Designing a minibinder against lumazine synthase

The target is 6,7-dimethyl-8-ribityllumazine synthase from Verrucomicrobiota, an enzyme of riboflavin biosynthesis. The site combines an exposed strand edge with a neighbouring helix that carries both acidic and hydrophobic side chains.

Target sequence: MKPAIGIAASLFNKEYVDGLIDCALLHLKGCAVDIVRVPGAFELPLATQRLLARKDIRAVIAFGVIWQGRTAHADLIGQAATRALMDLMLRFDKPVIHQILMVRTEAQAKARCFGKTLNRGTEAAHAVKHLLSMDGTSPKSKISKLQ

Starting binder, 94 residues: MERERIDVPDSDEGELTVLLERLERRIKDIEKNGGRESVRNAWRNFKEQARGFLRRVEEMPDRYEDNFERESKRFGIEKLERELRRIMERAERR

Modelled complex:
């Protein structure tokens, strides 16, 4: 199986998260991408862990959108998922790009998911390509053609 | 857990084709599964994203190496633009 980039993406706030995925794909030309959907941000660490355990997965992007300040529950989920993703990246020694967005308004979500300048999907794709090019973990395979 | 595998083509036309197919699936999902408020929000957000794709298609440079390849890719781009316009028109009727 050829090397791939994993995307773990929540179904909660699906329209915004789908925008993040599509914007990332715009900048992953020539890559194999394996997308896993989970109900919400709390499940993103599990999906990320399962992707990281696969030998063909070289990096994982985690996408979610949480409405900041709407409930204490939502804020706690965002914090817990963020810490878990950091631990997973260090444990597996593979890039994990965190893009669980904590936004207060619909305008903020649109700017980050659909916009040009502040687009977090675009940022995630650039980050994963940068990190993979740094340590030579992508030999002359198709994933190393991220030009 | 839902899973999807995408091999993103390394050509501009191929990449845009994959992205247009994903947009069309999103429209179908919205038409089948959304409540009224969710449908309205998703259509608005989709329309904003589709405008970005249309702008990118219109700005695509002519980087073709020979006459046959140039004509084939130009026809492919025109087809993609028509399909994106159809998707945009469907979204605007919601």
């Amino acid at each position: 199986m050829k090397p791939a980039i994993g995307i773990a993406a929540s179904l909660f706030n699906k329209e915004y998260v789908d925008g993040l995925i599509d914007c990332a794909l715009l900048h992953l030309k020539g890559c194999a991408v394996d997308i896993v959907r989970v109900p919400g941000a709390f499940e993103l660490p599990l999906a990320t862990q399962r992707l990281l355990a696969r030998k063909d997965i070289r990096a994982v992007i985690a996408f979610g959108v949480i409405w900041q300040g709407r409930t204490a529950h939502a804020d706690l989920i965002g914090q817990a998922a963020t810490r878990a993703l950091m631990d997973l990246m260090l444990r597996f020694d593979k890039p994990v790009i965190h893009q669980i967005l904590m936004v207060r308004t619909e305008a903020q979500a649109k700017a980050r998911c659909f916009g040009k300048t502040l687009n977090r999907g675009t940022e995630a794709a650039h980050a994963v390509k940068h990190l993979l090019s740094m340590d030579g973990t992508s030999p002359k395979s198709k994933i190393s053609k991220l030009q | 857990m839902e899973r999807e595998r995408i091999d993103v083509p390394d050509s501009d036309e191929g990449e845009l084709t994959v992205l247009l197919e994903r947009l069309e699936r999103r429209i179908k999902d919205i038409e089948k599964n959304g409540g009224r408020e969710s449908v309205r929000n998703a259509w608005r957000n989709f329309k904003e994203q589709a405008r970005g794709f249309l702008r990118r298609v219109e700005e695509m440079p002519d980087r073709y190496e020979d006459n046959f390849e140039r004509e084939s890719k130009r026809f492919g781009i025109e087809k993609l633009e028509r399909e994106l316009r159809r998707i945009m028109e469907r979204a605007e009727r919601r």

The binder's first strand pairs with the target's backbone from Gly30 to Arg37. Its first helix lies across target Asp18, Asp22, Leu25 and Leu26, and its second reaches target Lys110 and Phe114.

All structures here are computer models, and every effect on binding is predicted from them, not measured. Each candidate makes changes to the reference, the best binder so far, which at first is the starting design.

What happens with phenylalanine in place of Ile6, in the strand, and glutamate in place of Leu19, in the first helix?

Result: The predicted effect is strongly negative. In the reference, Ile6 rests on target Leu25 and pairs with the Val33 backbone, while Leu19 lies against target Asp22, Leu25 and Leu26. The candidate has no reliable pose. A bulky ring or a negative charge near Asp22 could each be responsible.

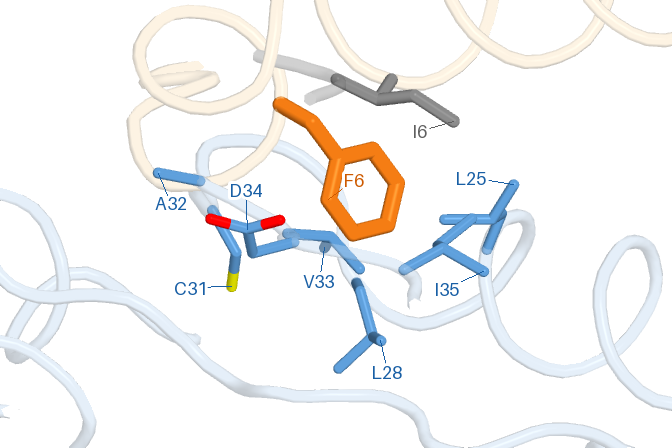
Phenylalanine in place of Ile6, overlaid on the earlier pose near target Leu25 and Val33, with the old side chain gray, the new one orange and target residues blue. Dashes in these pictures mark polar contacts in a single prediction; a bond that most other predictions lack is treated as absent in the text.

How does the binder fare with glycine in place of Glu4, in the strand, and valine in place of Leu23, in the first helix?

Result: It is predicted to bind far more weakly. Glu4 makes a backbone hydrogen bond with target Ile35, and Leu23 only grazes target Asp22. No dependable complex emerges. Glycine may loosen the strand, though valine could also unsettle the helix.

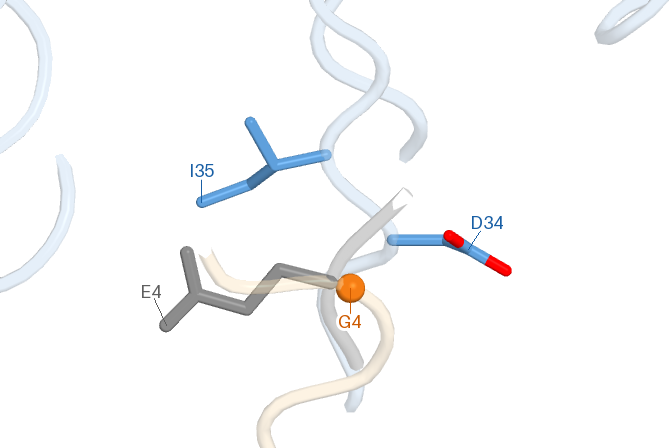
Glycine in place of Glu4, with target Asp34 and Ile35.

What does tyrosine in place of Asp10, in the loop after the strand, do?

Result: It is expected to hurt. Asp10 merely brushes target Lys29 and Gly30, yet with tyrosine the binder's placement becomes uncertain. Such slight contacts do not explain the loss.

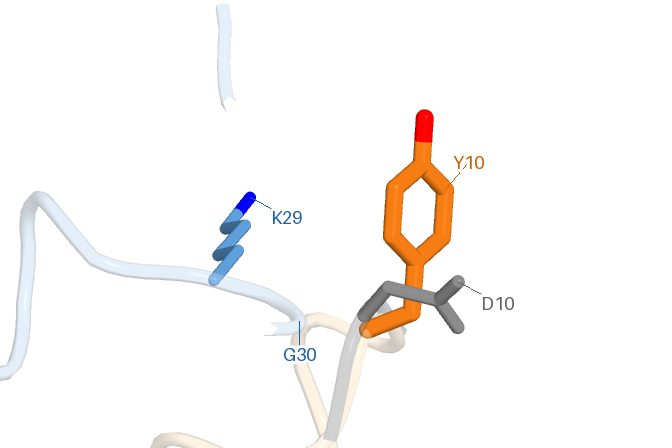
Tyrosine in place of Asp10, with target Lys29 and Gly30.

What follows from phenylalanine in place of Glu4 and aspartate in place of the loop residue Ser11?

Result: The pair is predicted to diminish binding sharply. Glu4 pairs with the backbone of target Ile35, and Ser11 hardly reaches target Lys29. Phenylalanine could in principle keep the backbone bond, and without a trustworthy pose the cause stays unclear.

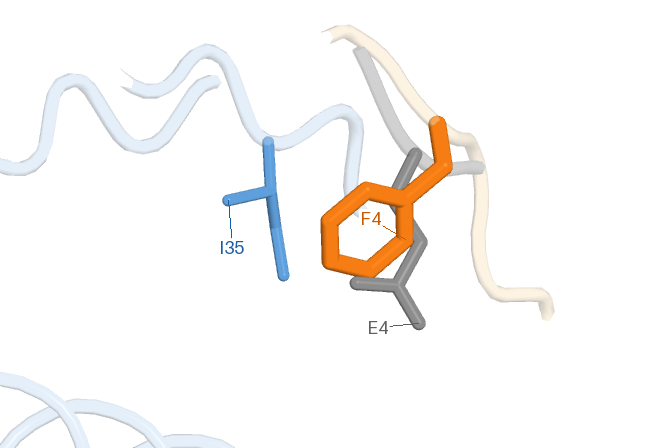
Phenylalanine in place of Glu4, beside target Ile35.

What is the effect of tyrosine in place of Val8, near the end of the strand?

Result: Binding is predicted to be much weaker. Val8 nestles against target Leu28 and Lys29 while its backbone bonds to Gly30 and Cys31. The candidate finds no convincing position, perhaps because a large ring cannot fit where the backbones approach so closely.

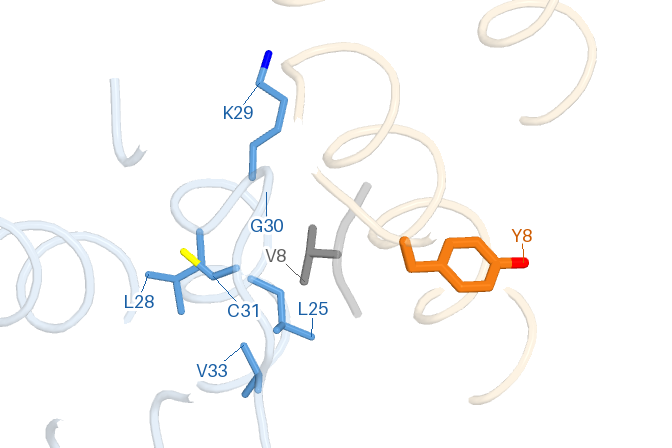
Tyrosine in place of Val8, overlaid on the earlier pose by target Leu28, Lys29, Gly30 and Cys31.

What comes of phenylalanine in place of Asp12, in the first helix, and threonine in place of Glu48, in the second?

Result: The predicted effect is negative. Asp12 forms a salt bridge with target Lys29, as Glu48 does with target Lys110. Neither neutral replacement can do so, which may be why the docking is uncertain, but their shares cannot be separated.

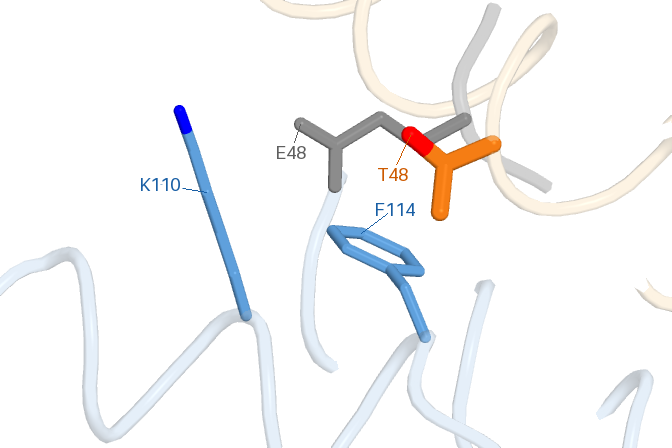
Threonine in place of Glu48, with target Lys110 and Phe114.

How does arginine in place of Leu19 perform?

Result: It is predicted to diminish binding. Arginine might pair with target Asp22, but Leu19 also covers target Leu25 and Leu26, and no well-defined complex forms. A long, charged side chain probably suits that hydrophobic surface poorly.

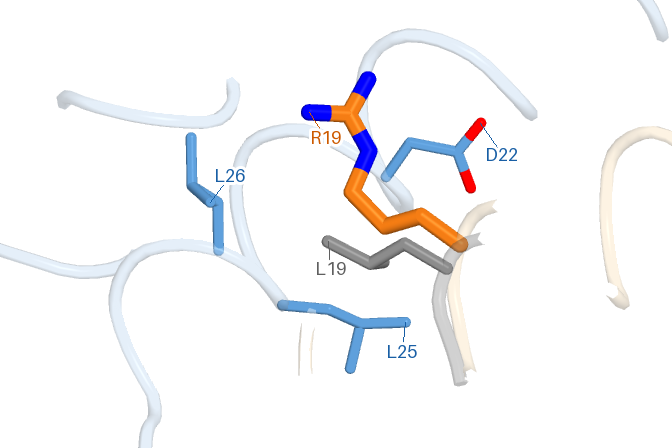
Arginine in place of Leu19, with target Asp22, Leu25 and Leu26.

What about phenylalanine in place of Asp10, together with serine in place of Asn45 in the second helix?

Result: These changes are expected to hurt greatly. Asp10 has little contact, whereas Asn45 sits against target Tyr16 and Phe114. The candidate's pose is unresolved. Serine may be too short, although tyrosine's earlier result also makes an aromatic ring at position 10 suspect.

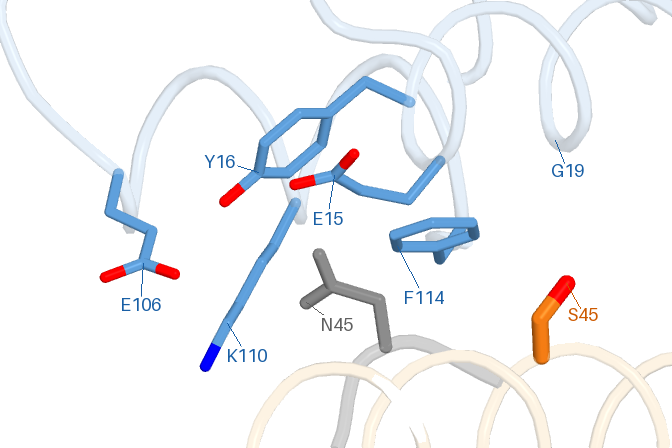
Serine in place of Asn45, overlaid on the earlier pose near target Tyr16 and Phe114.

What does proline in place of Arg5, in mid-strand, do?

Result: The predicted effect is large and negative. The change removes a positive charge close to target Arg54, yet leaves no credible pose. Proline lacks a backbone amide hydrogen and restricts the chain, so it probably distorts the pairing strand.

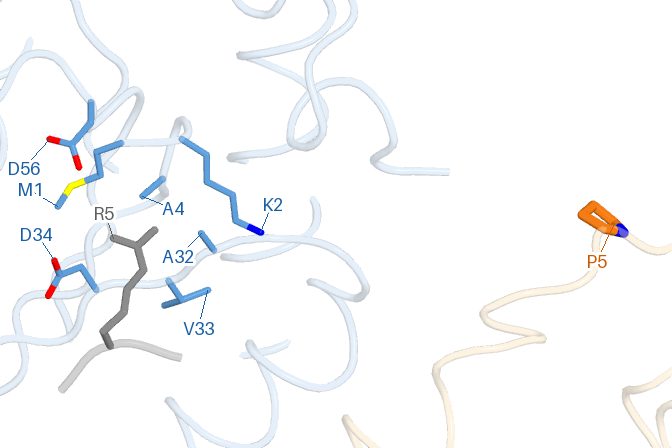
Proline in place of Arg5, overlaid on the earlier pose near target Ala32, Val33 and Asp34.

How does the binder respond to lysine in place of Arg26, in the first helix?

Result: It is predicted to bind more weakly. Arg26 forms salt bridges with target Asp18 and Asp22 and a hydrogen bond to the backbone of target Glu15. Lysine keeps the charge, but the binder's position is no longer secure. Arginine's broad guanidinium group seems better able to span these partners.

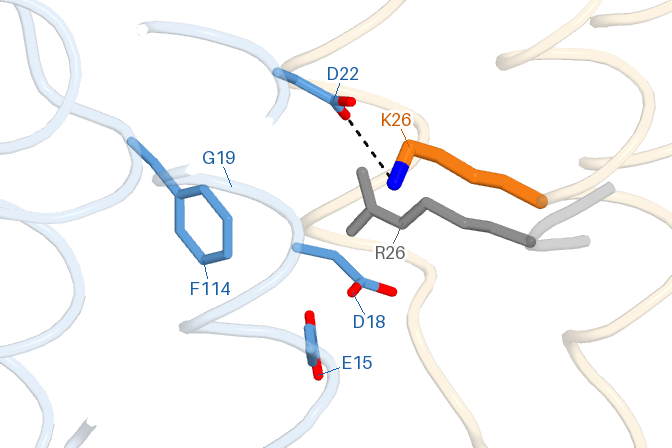
Lysine in place of Arg26, with target Glu15, Asp18 and Asp22.

What happens with tryptophan in place of Ile6?

Result: The change is expected to hurt. Ile6 fits against target Leu25 within the strand pairing, and tryptophan gives no reliable arrangement. The space may be too tight for a ring, which would also fit the earlier phenylalanine candidate.

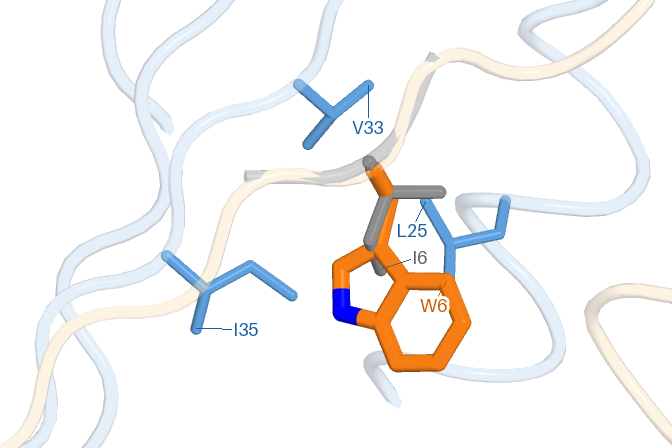
Tryptophan in place of Ile6, with target Leu25, Val33 and Ile35.

What is the outcome with threonine in place of Glu4 and proline in place of Ser11?

Result: Much weaker binding is predicted. Glu4's backbone bond to target Ile35 and Ser11's faint touch on target Lys29 give way to an uncertain pose. Threonine usually suits strands, so proline may be distorting the loop. However, each Glu4 replacement has come with another change, leaving its own effect unknown.

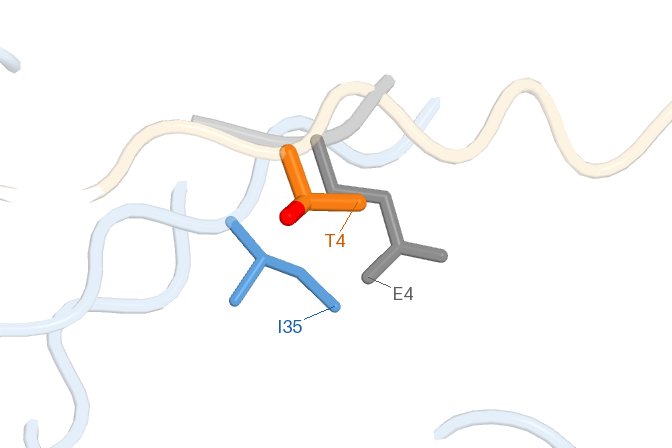
Threonine in place of Glu4, beside target Ile35.

What results from asparagine in place of Glu2, at the start of the strand, and leucine in place of Phe53, in the second helix?

Result: The pair is predicted to boost binding. Like glutamate, Asn2 lies against target Arg37 and bonds to its backbone. Leu53 only skims target Leu26, on which phenylalanine rested. Elsewhere, binder Asn45 gains contact with target Glu15, and binder Met1 loses target Val38. These shifts do not clearly explain the gain, and neither change can be credited alone. This candidate becomes the reference.

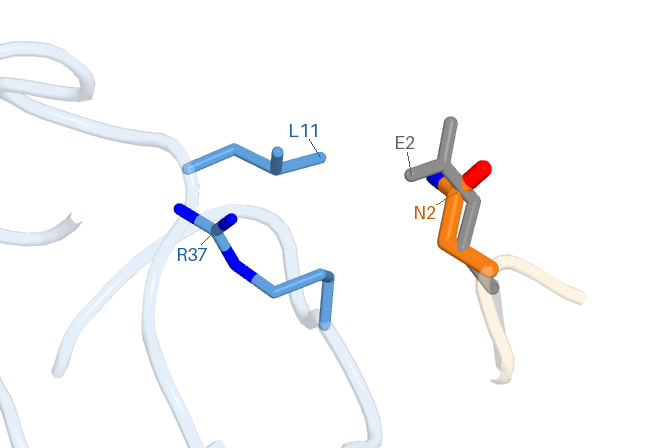
Asparagine in place of Glu2, with target Leu11 and Arg37.

How do leucine in place of Asp12 and alanine in place of Arg26 affect this new reference?

Result: They are predicted to diminish binding severely. Asp12 pairs with target Lys29, and Arg26 with target Asp18 and Asp22. The replacements cannot make these salt bridges, and no clear pose remains. The earlier lysine result suggests that losing Arg26 contributes.

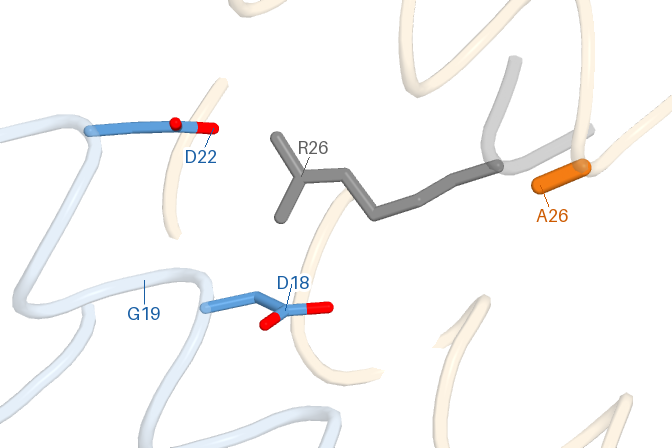
Alanine in place of Arg26, overlaid on the earlier pose by target Asp18, Gly19 and Asp22.

What is the effect of valine in place of Leu19?

Result: The candidate is predicted to bind far more tightly. Val19 keeps contact with target Asp22 and Leu26 but gives up Leu25. Binder Glu15 now touches target His27 and hydrogen-bonds to the Leu28 backbone, and binder Glu4 settles against target Ile35. Binder Arg3 loses contact with target Val36, and binder Glu59 loses a salt bridge to target Lys116. A smaller hydrophobic side chain may let the helix seat better, consistent with the poorer predictions for candidates carrying arginine or glutamate here. Val19 joins Asn2 and Leu53 in the reference.

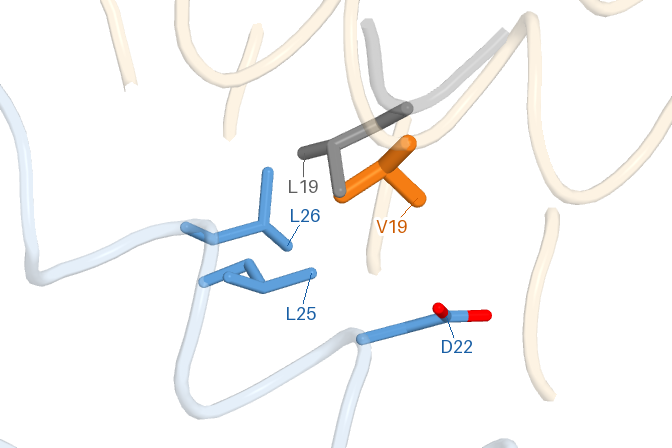
Valine in place of Leu19, with target Asp22, Leu25 and Leu26.

What do serine in place of Arg44 and leucine in place of Gln49, both in the second helix, do?

Result: Predicted binding is about the same. Arg44 barely reaches target Lys110, whereas Ser44 hydrogen-bonds to it. Leu49 keeps glutamine's contact with target Phe114 but only leans on target Asp22, losing a hydrogen bond. The effects may cancel or both be small, and the reference stays.

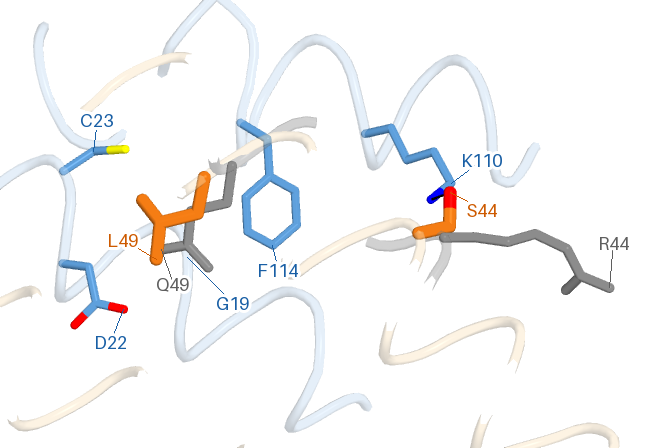
Serine in place of Arg44 and leucine in place of Gln49, with target Asp22, Lys110 and Phe114.

How does the binder fare with leucine in place of Arg5 and asparagine in place of Asp10?

Result: The predicted effect is strongly negative. In the current reference, Arg5 forms a salt bridge with target Asp34, while Asp10 rests on target Gly30 and pairs with Lys140. The candidate cannot be placed with confidence, plausibly because these charges are gone, though either change could dominate.

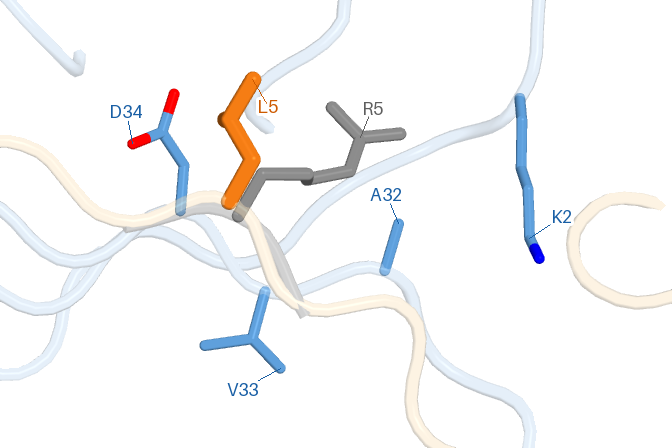
Leucine in place of Arg5, with target Lys2, Ala32, Val33 and Asp34.

What comes of arginine in place of Asn41, in the second helix?

Result: It is expected neither to help nor to hurt appreciably. Asn41 has no lasting contact, and arginine only brushes target Glu15 and Glu106. A few contacts elsewhere fade, including binder Gln49's hydrogen bond to target Asp22. The position seems too peripheral to matter much, and the reference stays.

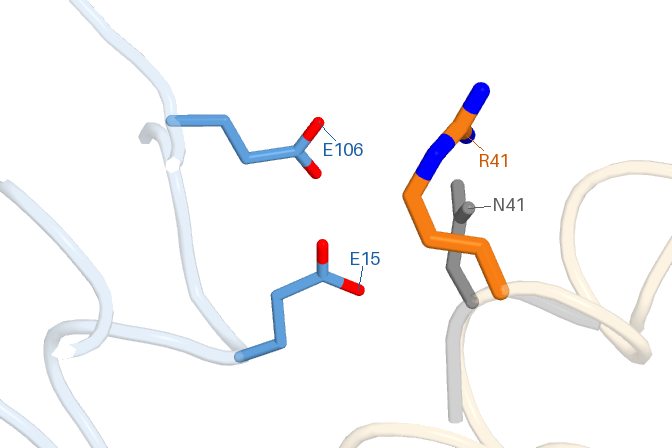
Arginine in place of Asn41, with target Glu15 and Glu106.

The best design carries Asn2, Val19 and Leu53. It is predicted to bind far more tightly than the start, with a confidently modelled interface.

Final sequence: MNRERIDVPDSDEGELTVVLERLERRIKDIEKNGGRESVRNAWRNFKEQARGLLRRVEEMPDRYEDNFERESKRFGIEKLERELRRIMERAERR

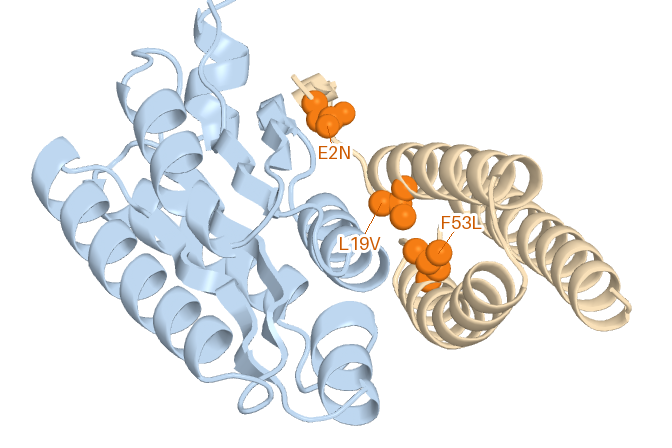
The final complex, with the target pale blue, the binder pale orange and side chains that differ from the start as orange spheres.

For this target, the predictions favor an unbroken binder strand paired with target Gly30 to Arg37, with compact, branched side chains at binder positions 6 and 8. On the first helix, they favor a small hydrophobic residue, valine, at 19 against target Leu26, and arginine at 26 facing target Asp18 and Asp22. Binder Arg5, Asp10 and Asp12 complement target Asp34, Lys140 and Lys29, although the evidence for those salt bridges is less direct. Asn2 and Leu53 are favored as a pair, while positions 41, 44 and 49 appear more tolerant. The predictions argue against aromatic rings at 6, 8 and 10, proline in mid-strand, a long charged side chain at 19, and even lysine at 26.